Interviewer: What is the target, and where does the binder sit?

Designer: The target is VapC, a bacterial ribonuclease. The site combines helical surface with neighbouring loops, offering hydrophobic side chains, some charged ones and exposed backbone.

Interviewer: The target sequence is: MYLVDTDVMIDIQRGYAPALAWFASVPALPSIPGFVVMELIQDAQNKQQVRKVLQLVAPLTIVWPTETDCARALSDFTAYHLSYKVGLIDALIAACAVGRSATLCTFNVKHYQVISGLSLDQPYSR

The starting design, a minibinder of 71 residues, is: MTKRERETLREYLMWEMFDLVFQIRYYKRLGRAGAKQVARLQKEFNGYLAQLEEVVRMTLAARASGADANQ

Predicted starting complex, target first:
């Protein structure tokens, strides 16, 4: 199972050719954490852009962290926020992936690599 | 091309390619019965990809020359 991070979705949204080619090539569509969808909406500047974000993510299954995942996210955020600059949303996305034994597709390896049990994939060349 | 025209074209190309992804995936699931359509759709995708790369080149050239400052 694959989850897609915000940076990969932004590459698709802006038409970065390797990201679109990767998305066309995957054997199964990735799922998307709800917090990634919220980050994409946060960057939208008007209601038309919000509708386009919703259109972009509509084919993807949205997944949310469980209560157990959120407890894991709190633990990781507490341990790594100050020392390794792990962000609030990064901790929640990571915990969602760990809780599902999913691989997270991302280029944000620096922040995610400190989180134990998290599998990462850099899906194309940047 | 103006900045607005390049941005409109880029978005059009992105959505055409995004829709092609799902058509390609549909025919891939048909196996051998879909193989001819997959090849046709991949060729169409690559055609849009070439256009998208050209739009990116035009945007970079316009930024380097300052042509976008009035748009």
């Amino acid at each position: 199972m694959y989850l897609v991070d915000t940076d990969v979705m932004i590459d698709i949204q802006r038409g970065y050719a390797p990201a679109l080619a990767w998305f066309a090539s995957v054997p199964a569509l990735p799922s998307i954490p709800g917090f990634v969808v919220m980050e994409l909406i946060q960057d939208a500047q008007n209601k038309q852009q919000v509708r386009k974000v919703l259109q972009l993510v509509a084919p993807l299954t949205i997944v949310w962290p469980t209560e157990t995942d959120c407890a894991r996210a709190l633990s990781d955020f507490t341990a790594y926020h100050l020392s390794y600059k792990v962000g609030l949303i990064d901790a929640l996305i990571a915990a969602c992936a760990v809780g599902r034994s999913a691989t997270l597709c991302t280029f944000n390896v620096k922040h995610y690599q400190v989180i134990s049990g998290l599998s990462l994939d850099q899906p194309y060349s940047r | 091309m103006t900045k607005r025209e390049r941005e409109t074209l880029r978005e059009y190309l992105m959505w055409e390619m995004f829709d092609l992804v799902f058509q390609i995936r549909y025919y891939k699931r048909l196996g051998r019965a879909g193989a001819k359509q997959v090849a046709r759709l991949q060729k169409e995708f690559n055609g849009y990809l070439a256009q998208l790369e050209e739009v990116v080149r035009m945007t970079l050239a316009a930024r380097a020359s300052g042509a976008d400052a009035n748009q």

How are its variants compared?

Designer: Each trial edits the reference, meaning the best design so far, and is judged against it. All structures and binding outcomes here are computed, not measured.

Interviewer: What comes of V to W at position 21 with F to L at position 22, in the binder's first helix?

Designer: The pair is predicted to bind worse. In the reference, binder V21 rests against target F23 and A24, and binder F22 against target F23, L29 and P59. The variant cannot be placed reliably, so crowding by tryptophan and lost coverage from leucine are only possibilities.

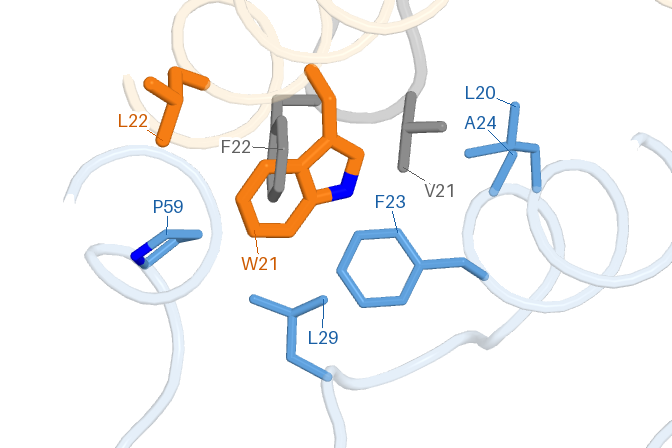
V to W at position 21 and F to L at position 22, with old side chains gray, new ones orange, and target L20, F23, A24, L29 and P59 blue. Dashes in these pictures mark polar contacts in a single prediction; only those that persist from model to model count as bonds in the text.

Interviewer: And R to L at position 10, earlier in that helix?

Designer: Predicted binding is reduced. Binder R10 donates a hydrogen bond to the backbone of target R14, which a leucine side chain cannot do. That loss may be the cause, though the variant has no dependable pose to confirm it.

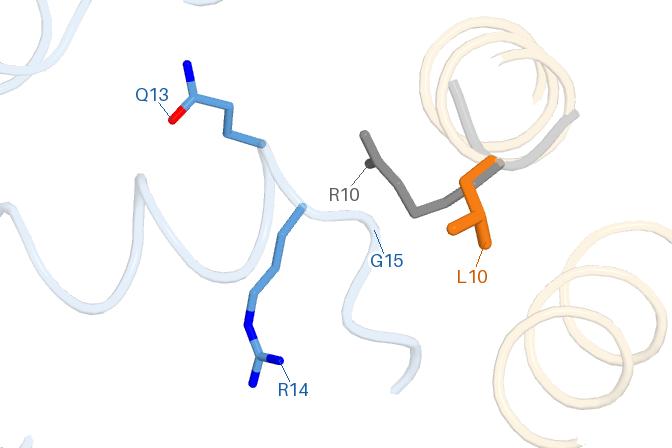
R to L at position 10, overlaid on the reference pose near target Q13, R14 and G15.

Interviewer: What about M to Y at position 14 with F to L at position 22?

Designer: This is a poorer predicted binder. Binder M14 lies against target G15, where a rigid ring might fit less easily than flexible methionine, and leucine removes the aromatic face of binder F22. The new placement is uncertain, and neither edit can be blamed alone.

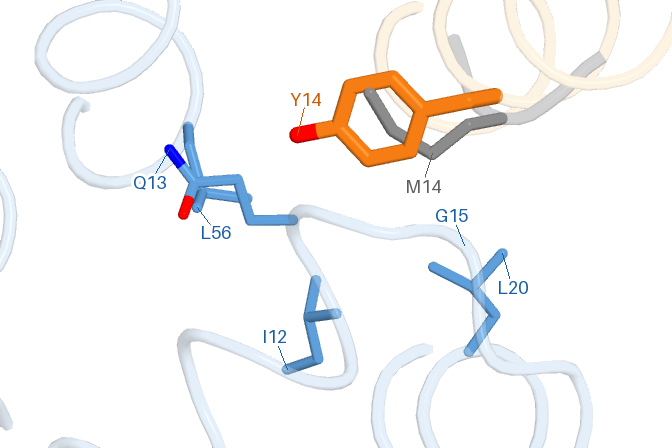
M to Y at position 14, with target I12, Q13, G15, L20 and L56.

Interviewer: How does F to Y at position 18 fare?

Designer: It is predicted to bind far better and becomes the reference. Binder F18, midway along the first helix, touches target I12, F23, L56 and P59. Tyrosine trades P59 for target L20 and adds a hydrogen bond to the backbone of L56. Its hydroxyl probably anchors the ring in this hydrophobic patch. Binder R25 and K28 also gain hydrogen bonds, to the backbone of target F23 and A24 respectively.

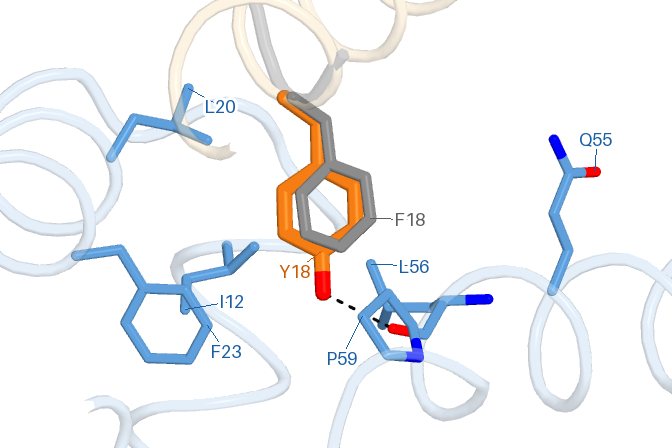
F to Y at position 18, among target I12, L20, F23, Q55, L56 and P59.

Interviewer: What does M to L at position 14 do?

Designer: It greatly diminishes predicted binding. Leucine leaves target G15 for target L20, while binder Y18 loses its own contact with L20. Both side chains are hydrophobic, so shape is the likely issue: branched leucine may not lie where slender methionine does.

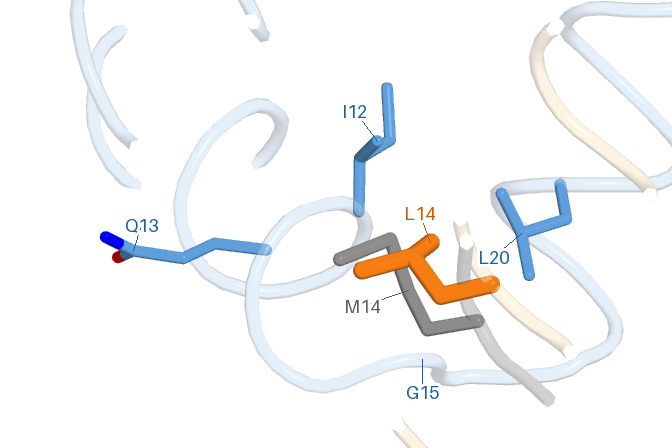
M to L at position 14, beside target I12, Q13, G15 and L20.

Interviewer: And V to I at position 21?

Designer: Predicted binding is improved, and the edit is carried forward. Isoleucine meets target F23 and A24 just as valine does, perhaps filling the space better with its extra carbon. Other contacts shift both ways: binder R10 gains a hydrogen bond to the backbone of target G15, for example, while binder R25 loses its bond to target F23.

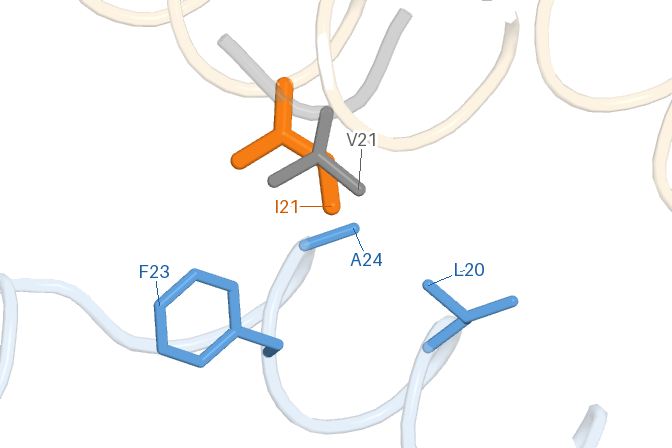
V to I at position 21, facing target L20, F23 and A24.

Interviewer: What happens with R to V at position 25 plus L to S at position 52, one in each helix?

Designer: Predicted binding is essentially unchanged, so the reference stays. Valine keeps contact with target L29 but gives up target A28 and arginine's hydrogen bonds to the loop backbone at V26 and P27. Serine loses leucine's contact with target A17 and only grazes G15. New hydrogen bonds from binder K28 to the backbone of target A24 and S25 may compensate.

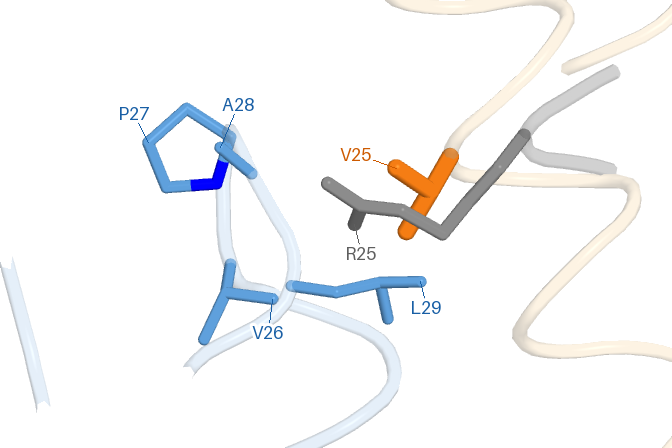
R to V at position 25, alongside target V26, P27, A28 and L29.

Interviewer: How about W to F at position 15, in the first helix?

Designer: That variant is predicted to bind worse. Binder W15 covers target Q55 and L56, whereas phenylalanine meets target K52 and Q55. The smaller ring seems unable to reach the hydrophobic side chain of L56.

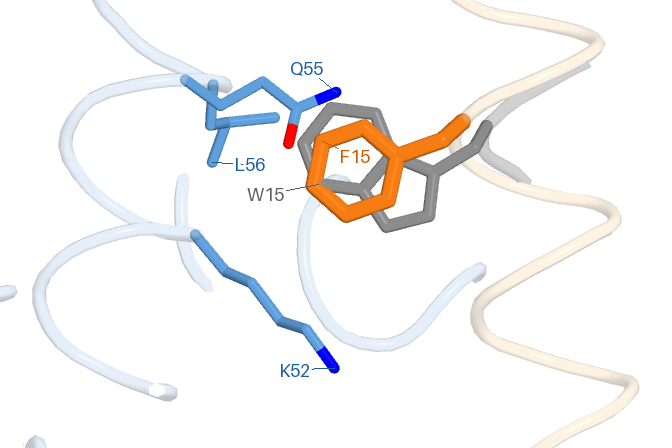
W to F at position 15, with target K52, Q55 and L56.

Interviewer: And E to Q at position 11, a turn away?

Designer: It is predicted to bind about as well, and is not kept. Neutral glutamine loses the salt bridge between binder E11 and target K52 but forms a hydrogen bond to the backbone of target Q13. One polar interaction apparently stands in for the other.

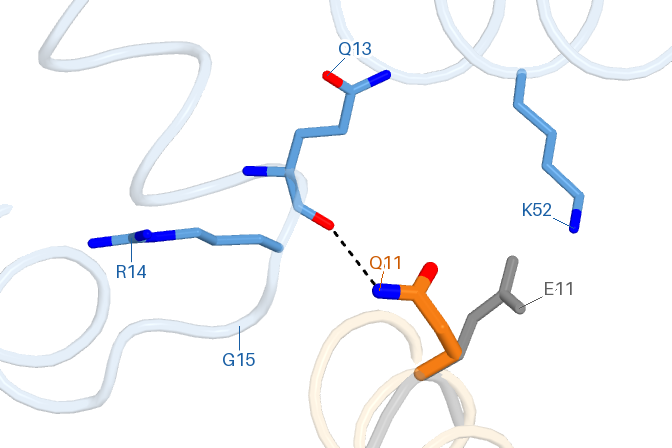
E to Q at position 11, near target Q13, R14, G15 and K52.

Interviewer: What follows from W to Y at position 15 with R to W at position 25?

Designer: Together they diminish predicted binding. Binder Y15 loses target Q55 and L56 and scarcely reaches K52. Binder W25 lies along the target loop from V26 to L29, without arginine's hydrogen bonds. The loss at position 15 echoes the phenylalanine result, but this trial cannot separate the edits.

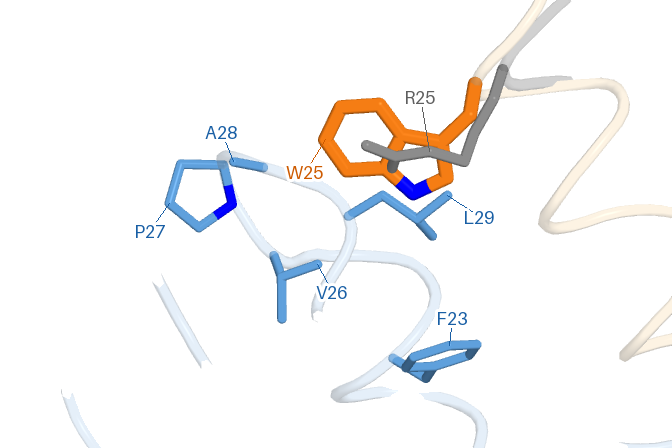
R to W at position 25, beside target V26, P27, A28 and L29.

Interviewer: What about M to I at position 14 with F to Q at position 22?

Designer: The result is a far poorer predicted binder. Isoleucine retains target G15 but loses L20, which methionine also reaches in this reference. Glutamine keeps target P59 while losing F23 and L29. Branching at position 14 and a polar group facing hydrophobic surface at position 22 could both contribute.

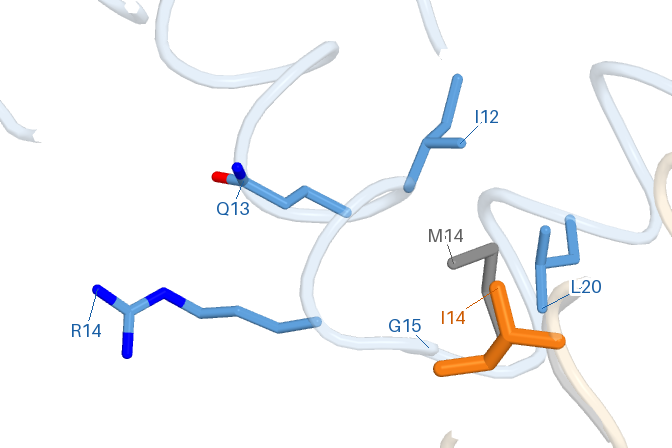
M to I at position 14, with target I12, Q13, R14, G15 and L20.

Interviewer: How does M to A at position 17, in the first helix, turn out?

Designer: It boosts predicted binding and gives the new reference. Binder M17 leans on target L20, which alanine hardly brushes. Binder F45, in the second helix, now reaches L20, while binder R10 and E11 settle against target R14 and K52 respectively. Removing bulk may let the surrounding side chains seat better.

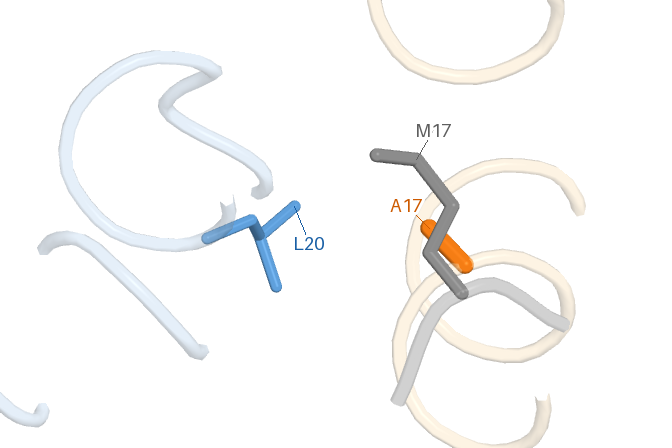
M to A at position 17, opposite target L20.

Interviewer: And L to Q at position 30?

Designer: Predicted binding stays about level, so leucine remains. Neither side chain makes lasting contact with the target from this spot late in the first helix, which probably explains the indifference.

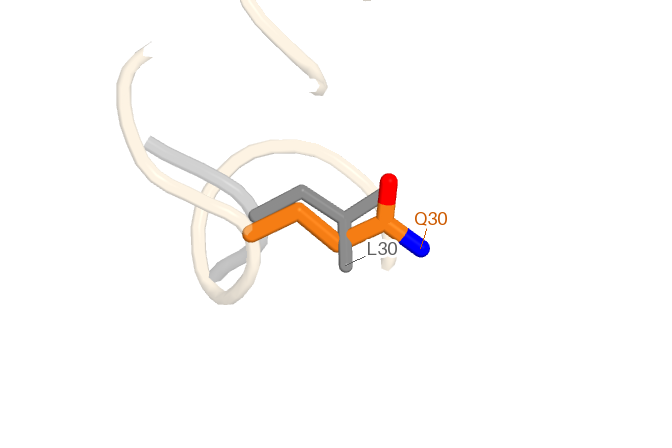
L to Q at position 30, with no target residue near enough to draw.

Interviewer: What does Y to W at position 18 do?

Designer: It leaves predicted binding much the same, and tyrosine stays. Tryptophan likewise contacts target I12, F23 and L56 and bonds to the backbone of L56. Its ring NH can donate a hydrogen bond as tyrosine's hydroxyl does, suggesting that either large aromatic donor suits this patch.

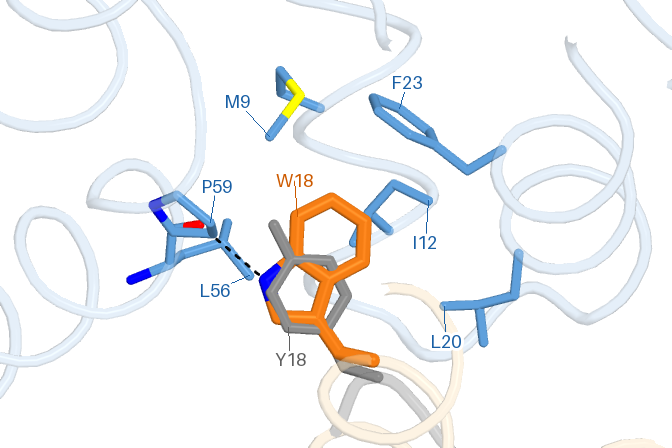
Y to W at position 18, among target M9, I12, L20, F23, L56 and P59.

Interviewer: What about I to M at position 24 with V to R at position 56?

Designer: This is a better predicted binder, and both edits are carried forward. Position 24, in the first helix, has no stable target contact before or after. In the second helix, binder R56 reaches target Y16, where valine had no steady partner. Arginine's long, flat-ended side chain suits aromatic rings, making that a plausible reason, but neither edit is tested alone.

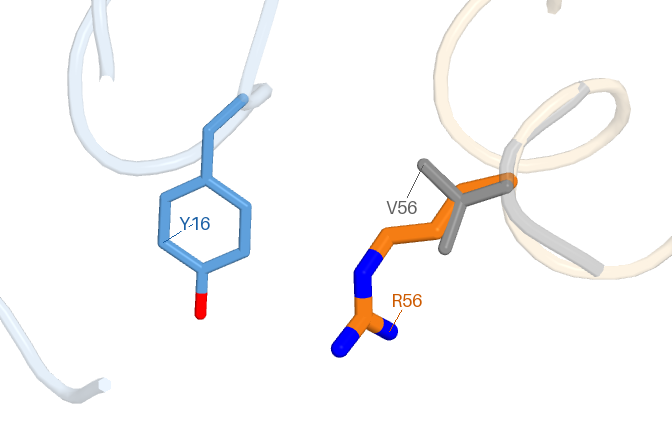
V to R at position 56, next to target Y16.

Interviewer: And A to V at position 17 with Y to H at position 18?

Designer: Predicted binding is sharply reduced. Valine makes fuller contact with target L20 than alanine does. Histidine loses target I12, F23 and L56, along with the backbone hydrogen bond, and merely skims Q55. It can donate hydrogen bonds but may be too short and polar here, and added bulk at position 17 may also hurt.

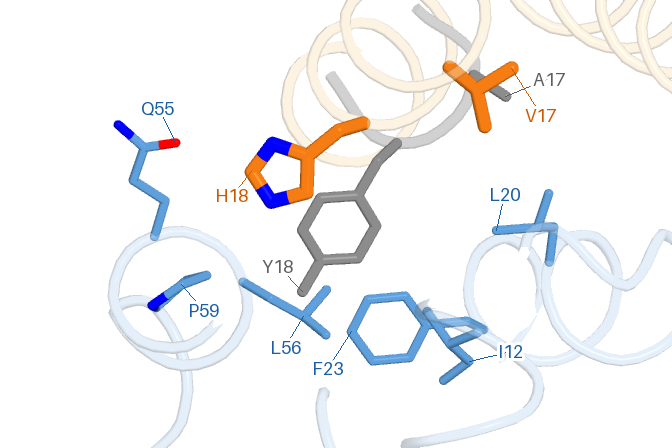
Y to H at position 18 and A to V at position 17, with target I12, L20, F23, Q55, L56 and P59.

Interviewer: How does R to Q at position 25 compare?

Designer: There is little change in predicted binding, and arginine stays. Glutamine keeps target L29 but drops the hydrogen bonds to the backbone of target V26 and P27. As in the trial with valine here, those bonds appear dispensable.

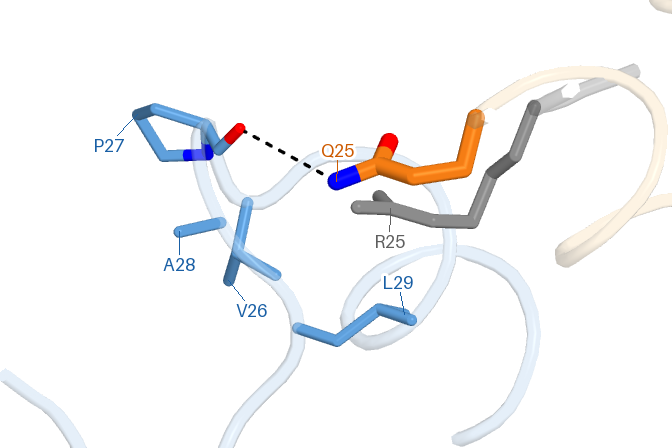
R to Q at position 25, alongside target V26, P27, A28 and L29.

Interviewer: What comes of L to K at position 52?

Designer: It is predicted to bind worse. Lysine keeps leucine's contact with target G15 and adds a hydrogen bond to its backbone, but binder M14, L49 and E53 lose touch with target Q13, A21 and A17 respectively. Since serine was tolerated here in a paired edit, lysine's length or charge is a likelier problem than polarity itself.

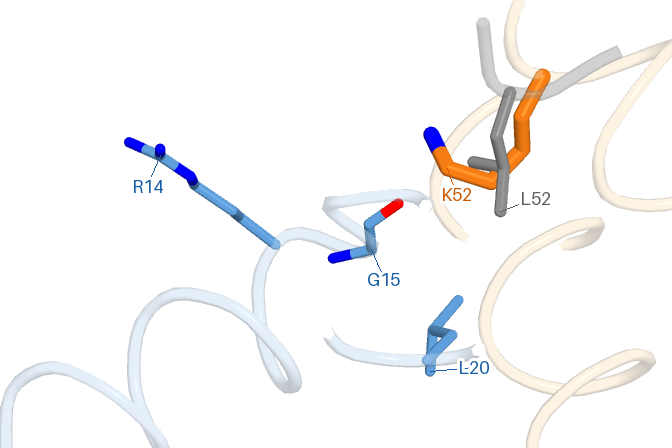
L to K at position 52, near target R14, G15 and L20.

Interviewer: Which design is best overall?

Designer: The one carrying M to A at position 17, F to Y at position 18, V to I at position 21, I to M at position 24 and V to R at position 56. It is predicted to bind far better than the start, with a confidently modelled interface.

Its sequence is: MTKRERETLREYLMWEAYDLIFQMRYYKRLGRAGAKQVARLQKEFNGYLAQLEEVRRMTLAARASGADANQ

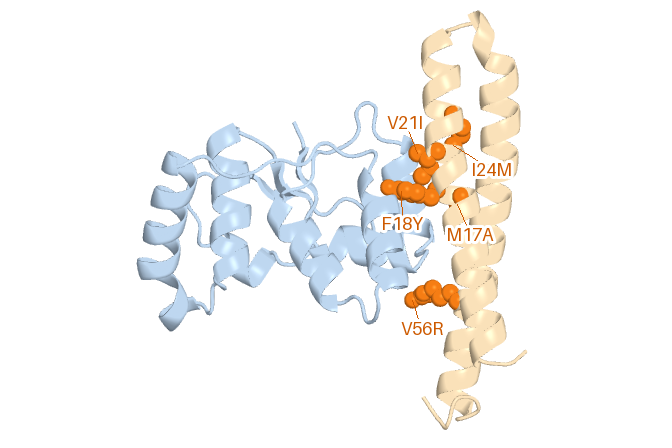
The whole final complex, with the target pale blue, the binder pale orange and side chains that differ from the start as orange spheres.

Interviewer: So what does this target want from a binder?

Designer: The predictions favor a large aromatic at binder position 18, tyrosine or tryptophan, that covers target I12, F23 and L56 and donates a hydrogen bond to the L56 backbone. Around it, they favor unbranched methionine at 14 against target G15, tryptophan at 15 over target Q55 and L56, small alanine at 17, and isoleucine at 21 against target F23 and A24. Binder R10 looks worth keeping, as does F22, though the latter changes only in paired edits.

From the second helix, hydrophobic binder F45 and L49 cover target L20 and A21, though neither is varied, and binder R56 may help by reaching target Y16. Binder positions 11, 25 and 30 each accept glutamine. The predictions argue against branching at 14, smaller rings at 15 and lysine at 52, and, less certainly because they come in pairs, against histidine at 18, tryptophan at 21 and losing the ring at 22.